Side chains at the interface of a minibinder with CdiI

The starting design is a helical minibinder of 87 residues that lays its first and third helices against the target, CdiI from Stenotrophomonas. Every structure here is computed, and every effect on binding comes from how a structure prediction model rates the interface, with nothing measured.

Target sequence: MFGDDSLLFMKYVKGRSNAVYPWSLSIVDCYFIWLAFCKVSGSDRPLLSRISADGEQIEDVLIADAYDIYEIDSRAEGFEVVLRHHSSGSLCYWDIHERFVVAVGGRDFLEVVSPYPGGIEKHRYIEEMMHREAFGIDEPPEVIYAAISNPFS

Starting binder sequence: SKSAAEVMKEMLADSEYIVETYLEVLATGDKKEKKDFIKWLKELKKEDEEFLEKNKDRKSKADLKLFDELRTLISYIEDFVADLERQ

A model of the two together, with the target as the first chain:
Amino acid sequence: MFGDDSLLFMKYVKGRSNAVYPWSLSIVDCYFIWLAFCKVSGSDRPLLSRISADGEQIEDVLIADAYDIYEIDSRAEGFEVVLRHHSSGSLCYWDIHERFVVAVGGRDFLEVVSPYPGGIEKHRYIEEMMHREAFGIDEPPEVIYAAISNPFS
Amino acid sequence: SKSAAEVMKEMLADSEYIVETYLEVLATGDKKEKKDFIKWLKELKKEDEEFLEKNKDRKSKADLKLFDELRTLISYIEDFVADLERQ
């Protein structure tokens, strides 16, 4: 289990409805996220921020399209990263240490981010964790997914 | 003989079309649009599979990253087709 809730996880994710992705989003994932932001923000572009371990926010860049989202992994440079819309409360949080991406928002946002009934994205996260980035992690991927996605744990 | 960068650009455009069209089909429920989209998805999958086979000997970092992205896209296409056909 991710036993220590970081200040960033507590600030951005805990207690909120969400959709979980494995690290290194595919281009398709990035376009779903981009359209979800467009739906909730109108013409306002979301802001990417790098965040230090101490919680200091270093504003970086307004994101202009799905390809900019795809490139976030290469831009993180050892920081936790948040992509958010100023007023809607919708966001994506990249956890560099535990290697997941979580989208957080209301129904309007999440229904675009994760349109599949039955959690196909959840299944893909589990399969990818088993195959790509879960080396050295003893817990089953579904336990990890539940720990990240459960707003009350 | 397309470069990895050229194919990545095409893949971004395809992904845009896939996502927008999938959401449109879900919202409208139009049976003809759904059938046409399924056909298009299957054709795209075939093209991508043929590209992967034809270029399997390319070994640069950019090529290997592209191949991984194409395999992921193919997997998404299979999931979308399966979901649309169940409806």

On binder helix 1, M8, L12 and S15 lie over target I27, V28, Y67 and Y70. Farther along, binder E16, V19 and E20 gather around target Y31, and binder Y22 reaches the target loop carrying P115 and Y116. On helix 3, binder K65 and E69 meet target Y70, binder Y76 sits by target D29 and R124, and binder F80 rests on target F32 and Y116. Each design below mutates the running best, which at first is this starting binder.

1. Y22->D/L26->I/E69->Y/D83->H alters both contact helices. Binder Y22 lies against target P115 and Y116, and binder E69 hydrogen-bonds to target Y70, while the binder's L26 only grazes the target and its D83 has no consistent partner. Predicted binding is greatly reduced. The binder can no longer be placed reliably, so no new contacts can be read. Losing a ring on the loop and a hydrogen bond could both matter, but this design cannot separate them.

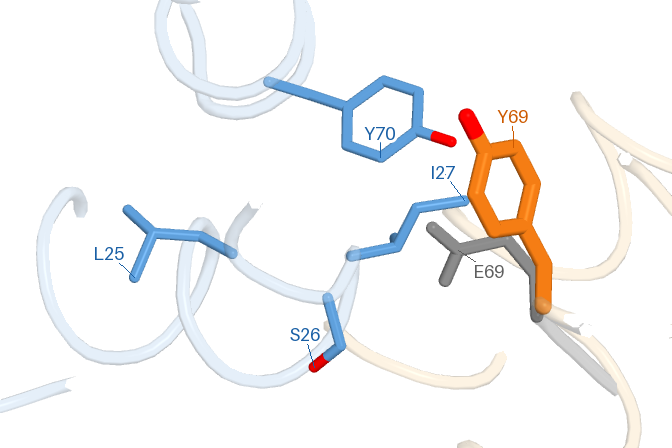
Binder E69->Y overlaid on the earlier pose near target S26, I27 and Y70, with the old side chain in gray, the new one in orange and target residues in blue. Throughout, dashed lines are the polar contacts of just the one model drawn; the text follows the consensus of the predictions, so the two can differ.

2. In E16->F/E20->K/T72->G/F80->A, the two glutamates being replaced contact target Y31, the second by a hydrogen bond. Binder T72 skims target S26 and R124, and binder F80 presses on target F32 and Y116. This design is a much poorer predicted binder, with no dependable pose. Alanine cannot cover an aromatic patch as phenylalanine does, which is one plausible cost alongside the changes around target Y31.

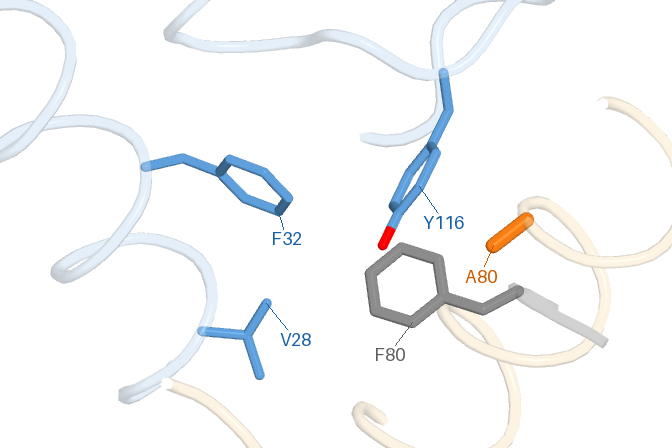
Binder F80->A with target V28, F32 and Y116.

3. E69->Y is made alone, replacing a glutamate that both leans on target Y70 and hydrogen-bonds to it. Predicted affinity decreases sharply, and the binding mode becomes uncertain. This mutation is therefore sufficient for a large loss like that of design 1, though its companions there need not be harmless. A carboxylate is a good acceptor for a tyrosine hydroxyl, and a bulky ring probably cannot reproduce that arrangement.

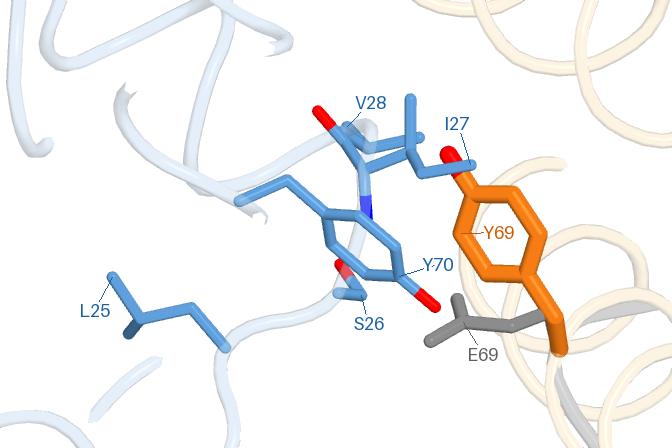
Binder E69->Y overlaid on the earlier pose, beside target I27, V28 and Y70.

4. E69->N puts a small, neutral amide in place of the same partner of target Y70. The mutation is predicted to be very damaging, and no clear pose emerges. Bulk alone thus seems not to explain the sensitivity of this position. Asparagine can form hydrogen bonds but is shorter by one carbon, so the reach of glutamate, its charge, or both appear to matter.

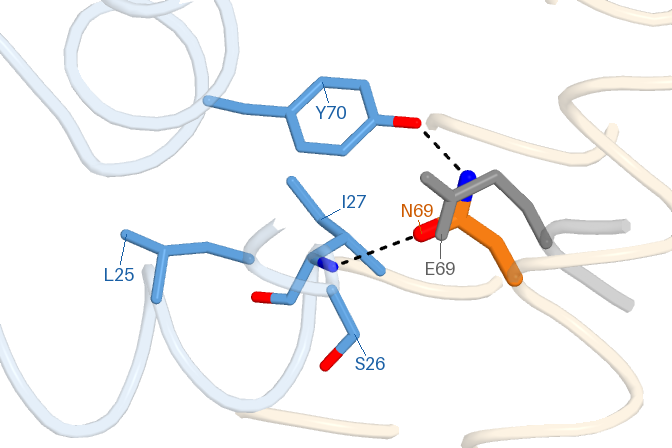
Binder E69->N with target S26, I27 and Y70.

5. E16->D/V19->F/K65->E/F80->L changes a set of interface residues. Binder E16 touches target Y31, binder V19 nestles among target Y31, F32 and L35, binder K65 meets target Y70, and binder F80 covers target F32 and Y116. The design is far inferior by the score and has no trustworthy placement. Crowding at binder position 19 is one possible cause, as are the charge reversal and the lost ring on helix 3.

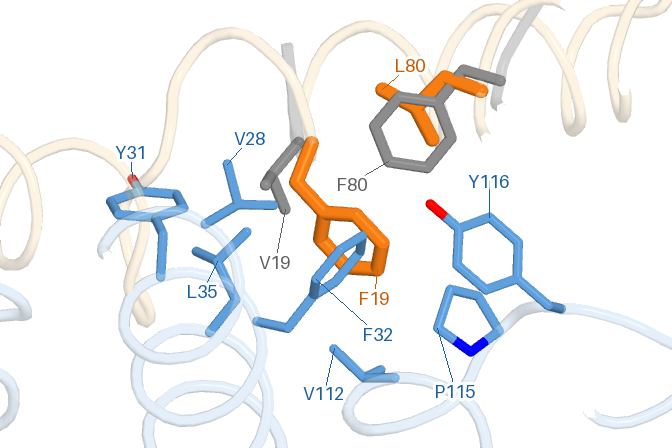
Binder V19->F and F80->L overlaid on the earlier pose, with target Y31, F32, L35 and Y116.

6. Y76->M replaces a tyrosine that lies against target V28, D29 and R124 and hydrogen-bonds to the aspartate. Predicted binding is reduced, though less severely than in the preceding designs. The methionine's contacts cannot be assigned with confidence. It offers hydrophobic surface but no hydroxyl, so it likely serves the polar part of this site poorly.

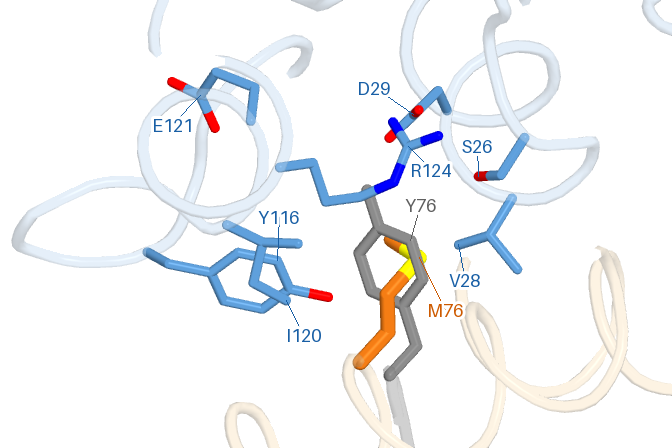
Binder Y76->M with target V28, D29 and R124.

7. M8->W/S15->W/V19->I/K65->I brings large hydrophobic groups to the interface. Binder M8 touches target I27 and Y70, binder S15 touches target V28, binder V19 sits by target Y31, F32 and L35, and binder K65 lies along target Y70. Predicted affinity decreases greatly, leaving the pose unresolved. Tryptophan in the space of a serine may hold the helix away from the target, although no single mutation can be blamed.

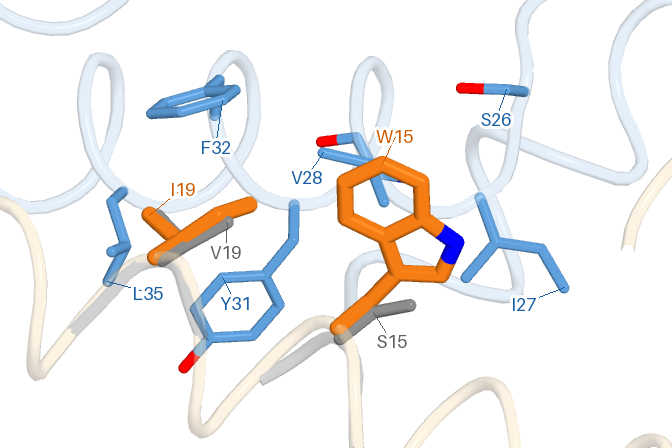
Binder V19->I and S15->W overlaid on the earlier pose, with target I27, V28, Y31 and F32.

8. D48->I/S75->D/Y76->R/D79->Q removes the tyrosine bonded to target D29 and the aspartate resting on target I120. Binder S75 only brushes target R124, and binder D48, on helix 2, makes no lasting contact. The result is a poorer predicted binder whose position on the target is uncertain. The new arginine may be repelled by target R124, but the other mutations cloud that reading.

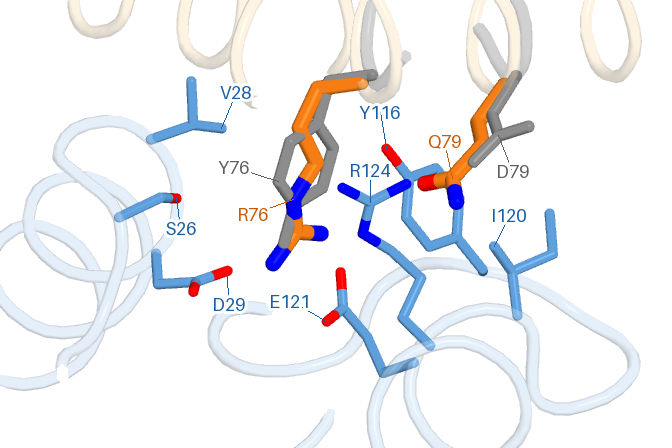
Binder Y76->R and D79->Q overlaid on the earlier pose, with target D29, I120 and R124.

9. D68->N/E69->K/L73->Y/F80->W is confined to helix 3. Binder D68 has no regular partner and binder L73 hardly reaches target V28, whereas binder E69 holds target Y70 and binder F80 contacts target F32 and Y116. Predicted binding is strongly reduced, and no reliable complex is obtained. Designs 3 and 4 make the loss of the glutamate a likely contributor, so little can be concluded about the tryptophan.

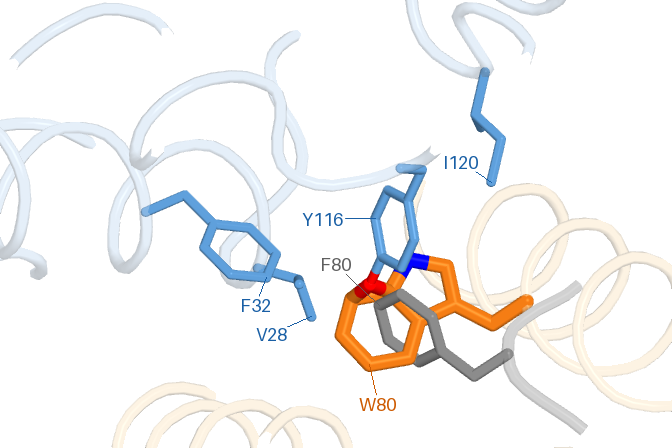
Binder F80->W with target V28, F32, Y116 and I120.

10. E16->P changes a residue in the middle of helix 1 that rests against target Y31. It is predicted to be highly damaging, with no settled pose. Proline lacks the backbone NH needed for a helical hydrogen bond and tends to kink a helix. The loss may therefore say more about the shape of helix 1 than about any need for glutamate.

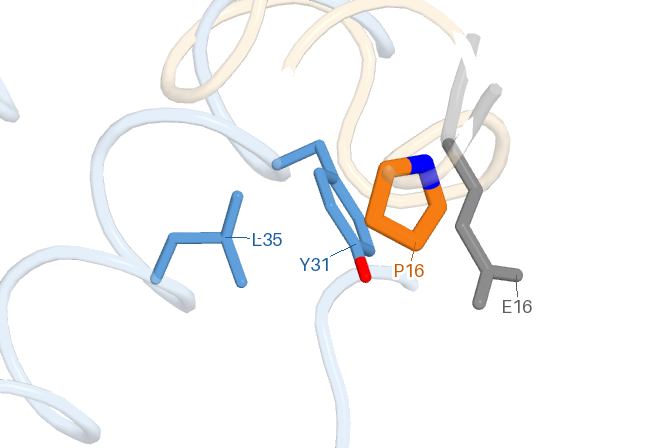
Binder E16->P overlaid on the earlier pose, next to target Y31 and L35.

11. Y76->R is now made by itself, at the tyrosine that contacts target V28, D29 and R124. The design is far inferior by the score and cannot be positioned with confidence. Arginine could in principle pair with target D29, but its length and the nearby positive charge of target R124 probably work against it. The milder loss in design 8 suggests that the accompanying mutations there partly compensate.

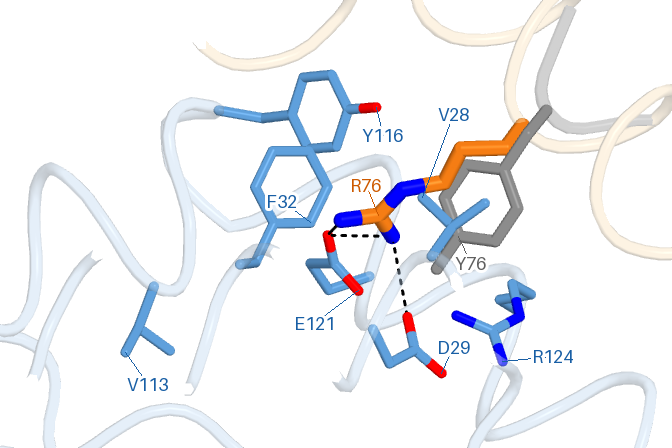
Binder Y76->R with target V28, D29, E121 and R124.

12. D83->A removes a charge near the end of helix 3, where the aspartate has no consistent contact with the target. Predicted binding is essentially unchanged, and the mutation is not carried forward. The alanine now touches target Y116, while binder Y22 loses its contact with that same ring. The gain and the loss may simply offset each other.

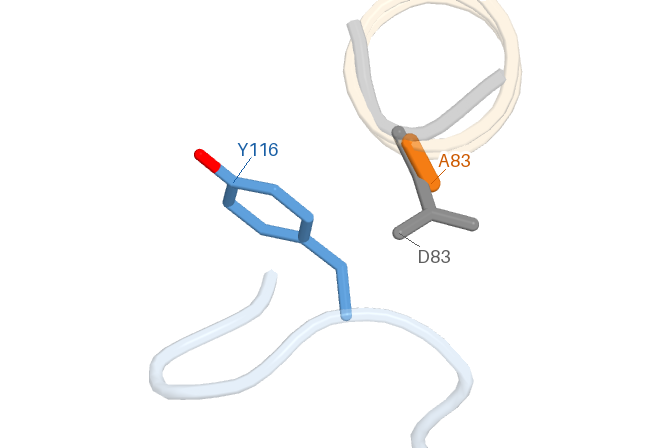
Binder D83->A beside target Y116, with the old binder overlaid on the new pose.

13. L12->F puts an aromatic ring where leucine lies against target I27 and Y67. Predicted affinity increases greatly, and this design becomes the running best. Binder F12 keeps both contacts, adds target Y31 and Y70, and hydrogen-bonds through its backbone to target Y31. Farther along the helix, binder Y22 and L23 gain contact with target F32. The broad ring probably fills this tyrosine-lined site more completely than leucine and helps seat the whole helix.

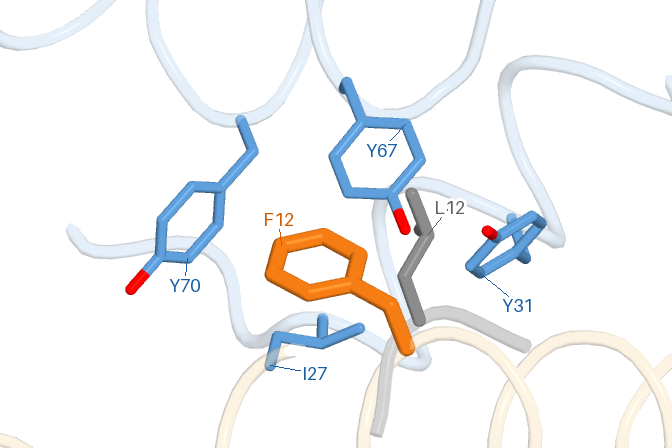
Binder L12->F with target I27, Y31, Y67 and Y70.

14. Y76->E, made with binder F12 in place, substitutes an acid for the tyrosine that touches target V28 and R124 and hydrogen-bonds to target D29. This is a much poorer predicted binder than the running best, and its pose is undetermined. In this setting, losing the ring and bringing a negative charge near target D29 presumably outweigh any attraction to target R124.

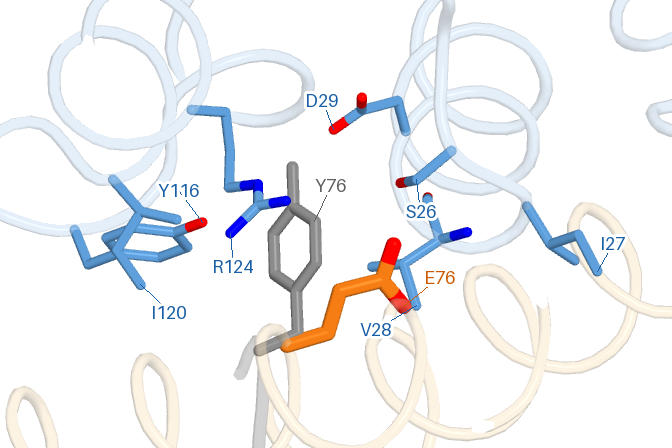
Binder Y76->E overlaid on the earlier pose, with target S26, V28, D29 and R124.

15. D79->V exchanges the aspartate lying on target I120 for a hydrophobic residue. The mutation is predicted to be tolerated, with no clear benefit, and is not kept. Valine contacts target Y116 as well as I120, and binder T72 settles against target S26 and R124, but a hydrogen bond from binder S75 to target R124 disappears. Extra packing at this edge seems only to balance what is given up.

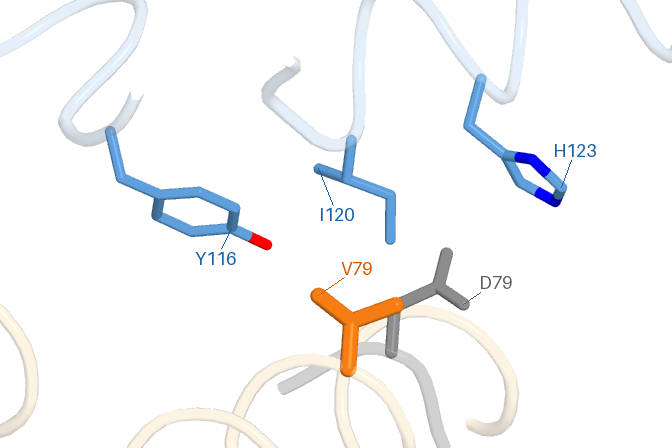
Binder D79->V with target Y116, I120 and H123.

16. M11->V/V19->A/Y76->E/A82->S combines the glutamate of design 14 with smaller side chains on helix 1. In the running best, binder M11 touches target I27, binder V19 touches target Y31 and F32, binder Y76 meets target V28, D29 and R124, and binder A82 has no stable contact. Predicted binding is improved, and all four mutations join F12 in the new running best. Binder E76 forms a salt bridge with target R124, hydrogen-bonds to target S26 and lies on target V28, despite the like charge of target D29 nearby. Binder A19 keeps both aromatic neighbours, binder V11 only grazes target I27, and binder S82 stays free of the target. Binder L23 gains target L35 and V112, while binder S75 loses its hydrogen bond to target R124. Since Y76->E alone is predicted to be very damaging, one or more of its companions must make the difference. Perhaps the smaller side chains let the binder settle in a way that suits the glutamate, but their separate effects are unknown.

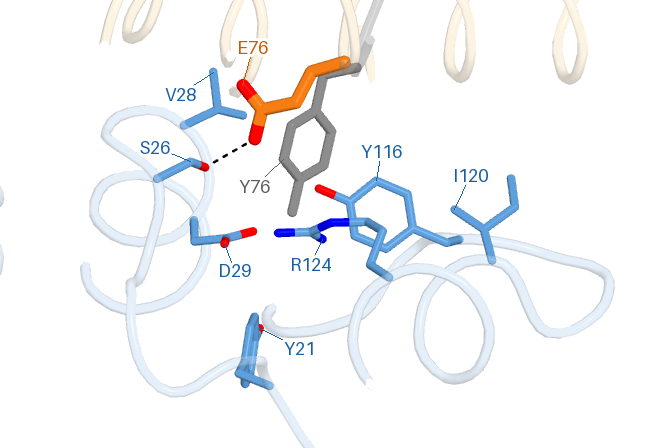
Binder Y76->E with target S26, V28, D29 and R124.

17. E20->D/E69->T/L73->E/F80->W alters two marginal residues, binder E20 near target L35 and binder L73 near target V28. It also replaces binder E69, which contacts target I27 and bonds to target Y70, and binder F80, which spans target V28, F32 and Y116. Predicted affinity decreases steeply, and no credible pose remains. Threonine is probably too short to stand in for glutamate, in keeping with design 4, though the other mutations may add to the loss.

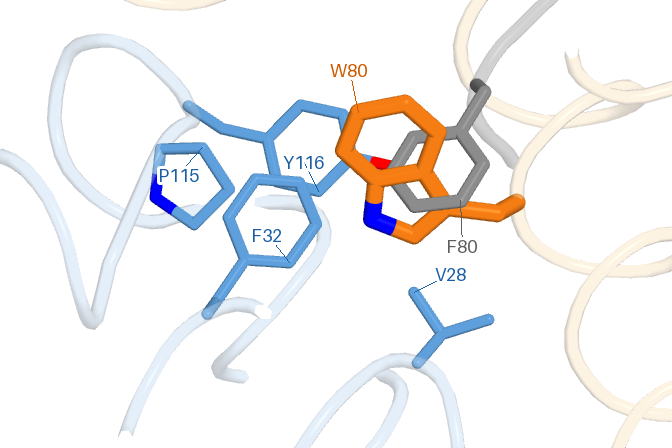
Binder F80->W with target V28, F32, P115 and Y116.

18. F12->N/E16->S/A19->F/Y22->W reshapes the contact face of helix 1. Binder F12 sits among target I27, Y31, Y67 and Y70, binder E16 and A19 share target Y31, and binder A19 and Y22 share target F32, with the tyrosine also reaching target P115. The design is far inferior by the score, and its contacts cannot be established. A small polar residue likely leaves the site of binder F12 underfilled, while the larger rings may crowd the area around target F32.

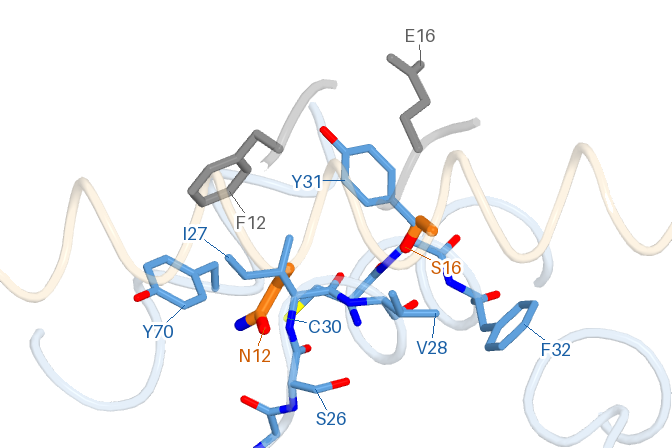
Binder F12->N and E16->S overlaid on the earlier pose, with target I27, Y31 and Y70.

19. Y22->L replaces the ring lying against target F32 and P115 with a branched aliphatic group. Predicted binding is about unchanged, and the running best keeps its tyrosine. Leucine retains the contact with target F32 but gives up target P115. This suggests that hydrophobic contact with the phenylalanine suffices here, perhaps because binder L23 and L26 already cover the proline in the running best.

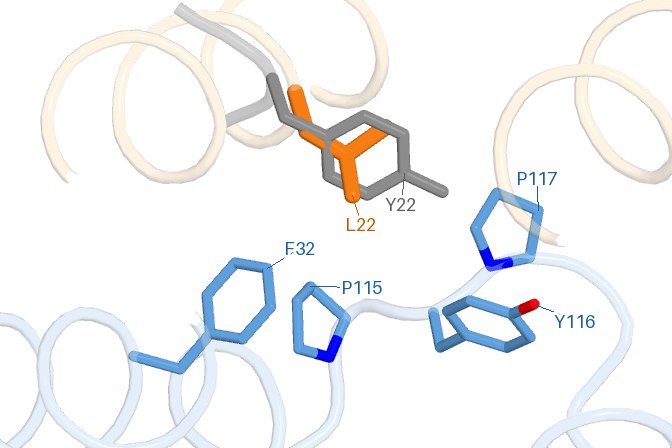
Binder Y22->L with target F32, P115 and Y116.

The best design overall is design 16, which differs from the start by M11->V/L12->F/V19->A/Y76->E/A82->S. It is a far better predicted binder than the starting design, and its interface is modelled with confidence.

Final binder sequence: SKSAAEVMKEVFADSEYIAETYLEVLATGDKKEKKDFIKWLKELKKEDEEFLEKNKDRKSKADLKLFDELRTLISEIEDFVSDLERQ

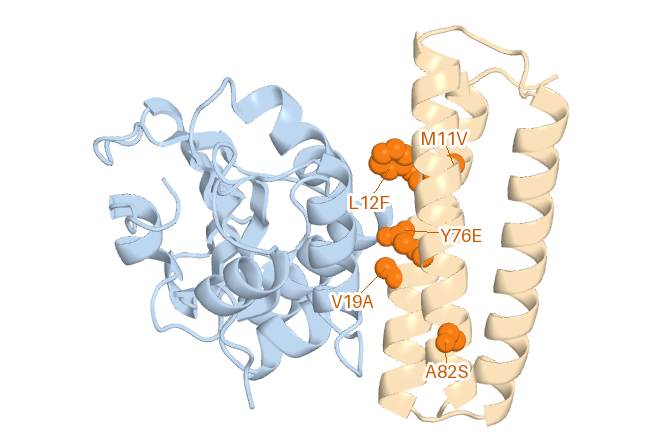
The whole final complex, with the target in pale blue, the binder in pale orange and side chains that differ from the start as orange spheres.

Against CdiI, the predictions favor an unbroken helix 1 with a large hydrophobic anchor followed by small side chains. Phenylalanine at binder position 12, set among target I27, Y31, Y67 and Y70, gives the clearest gain from a single mutation. Binder S15 and A19 lie close against the target helix bearing Y31, and binder L23 extends the hydrophobic contact to target F32, L35, V112 and P115. Binder position 22 accepts either tyrosine or leucine.

On helix 3, the predictions favor glutamate at binder position 69 to hydrogen-bond with target Y70. They also support keeping binder F80 over target V28, F32 and Y116, although it is only ever replaced alongside other residues. Binder position 76 depends on context: tyrosine bonded to target D29 suits the starting surroundings, while glutamate paired with target R124 is favored only with the accompanying mutations of design 16. Valine at binder position 79 and alanine at 83 add contacts without a predicted gain. The changes to avoid in the binder are proline at position 16, loss of the glutamate at 69, and methionine, arginine or an unaccompanied glutamate at 76. Bulky rings at binder positions 15 and 19 also look unfavorable, on the weaker evidence of combined mutations.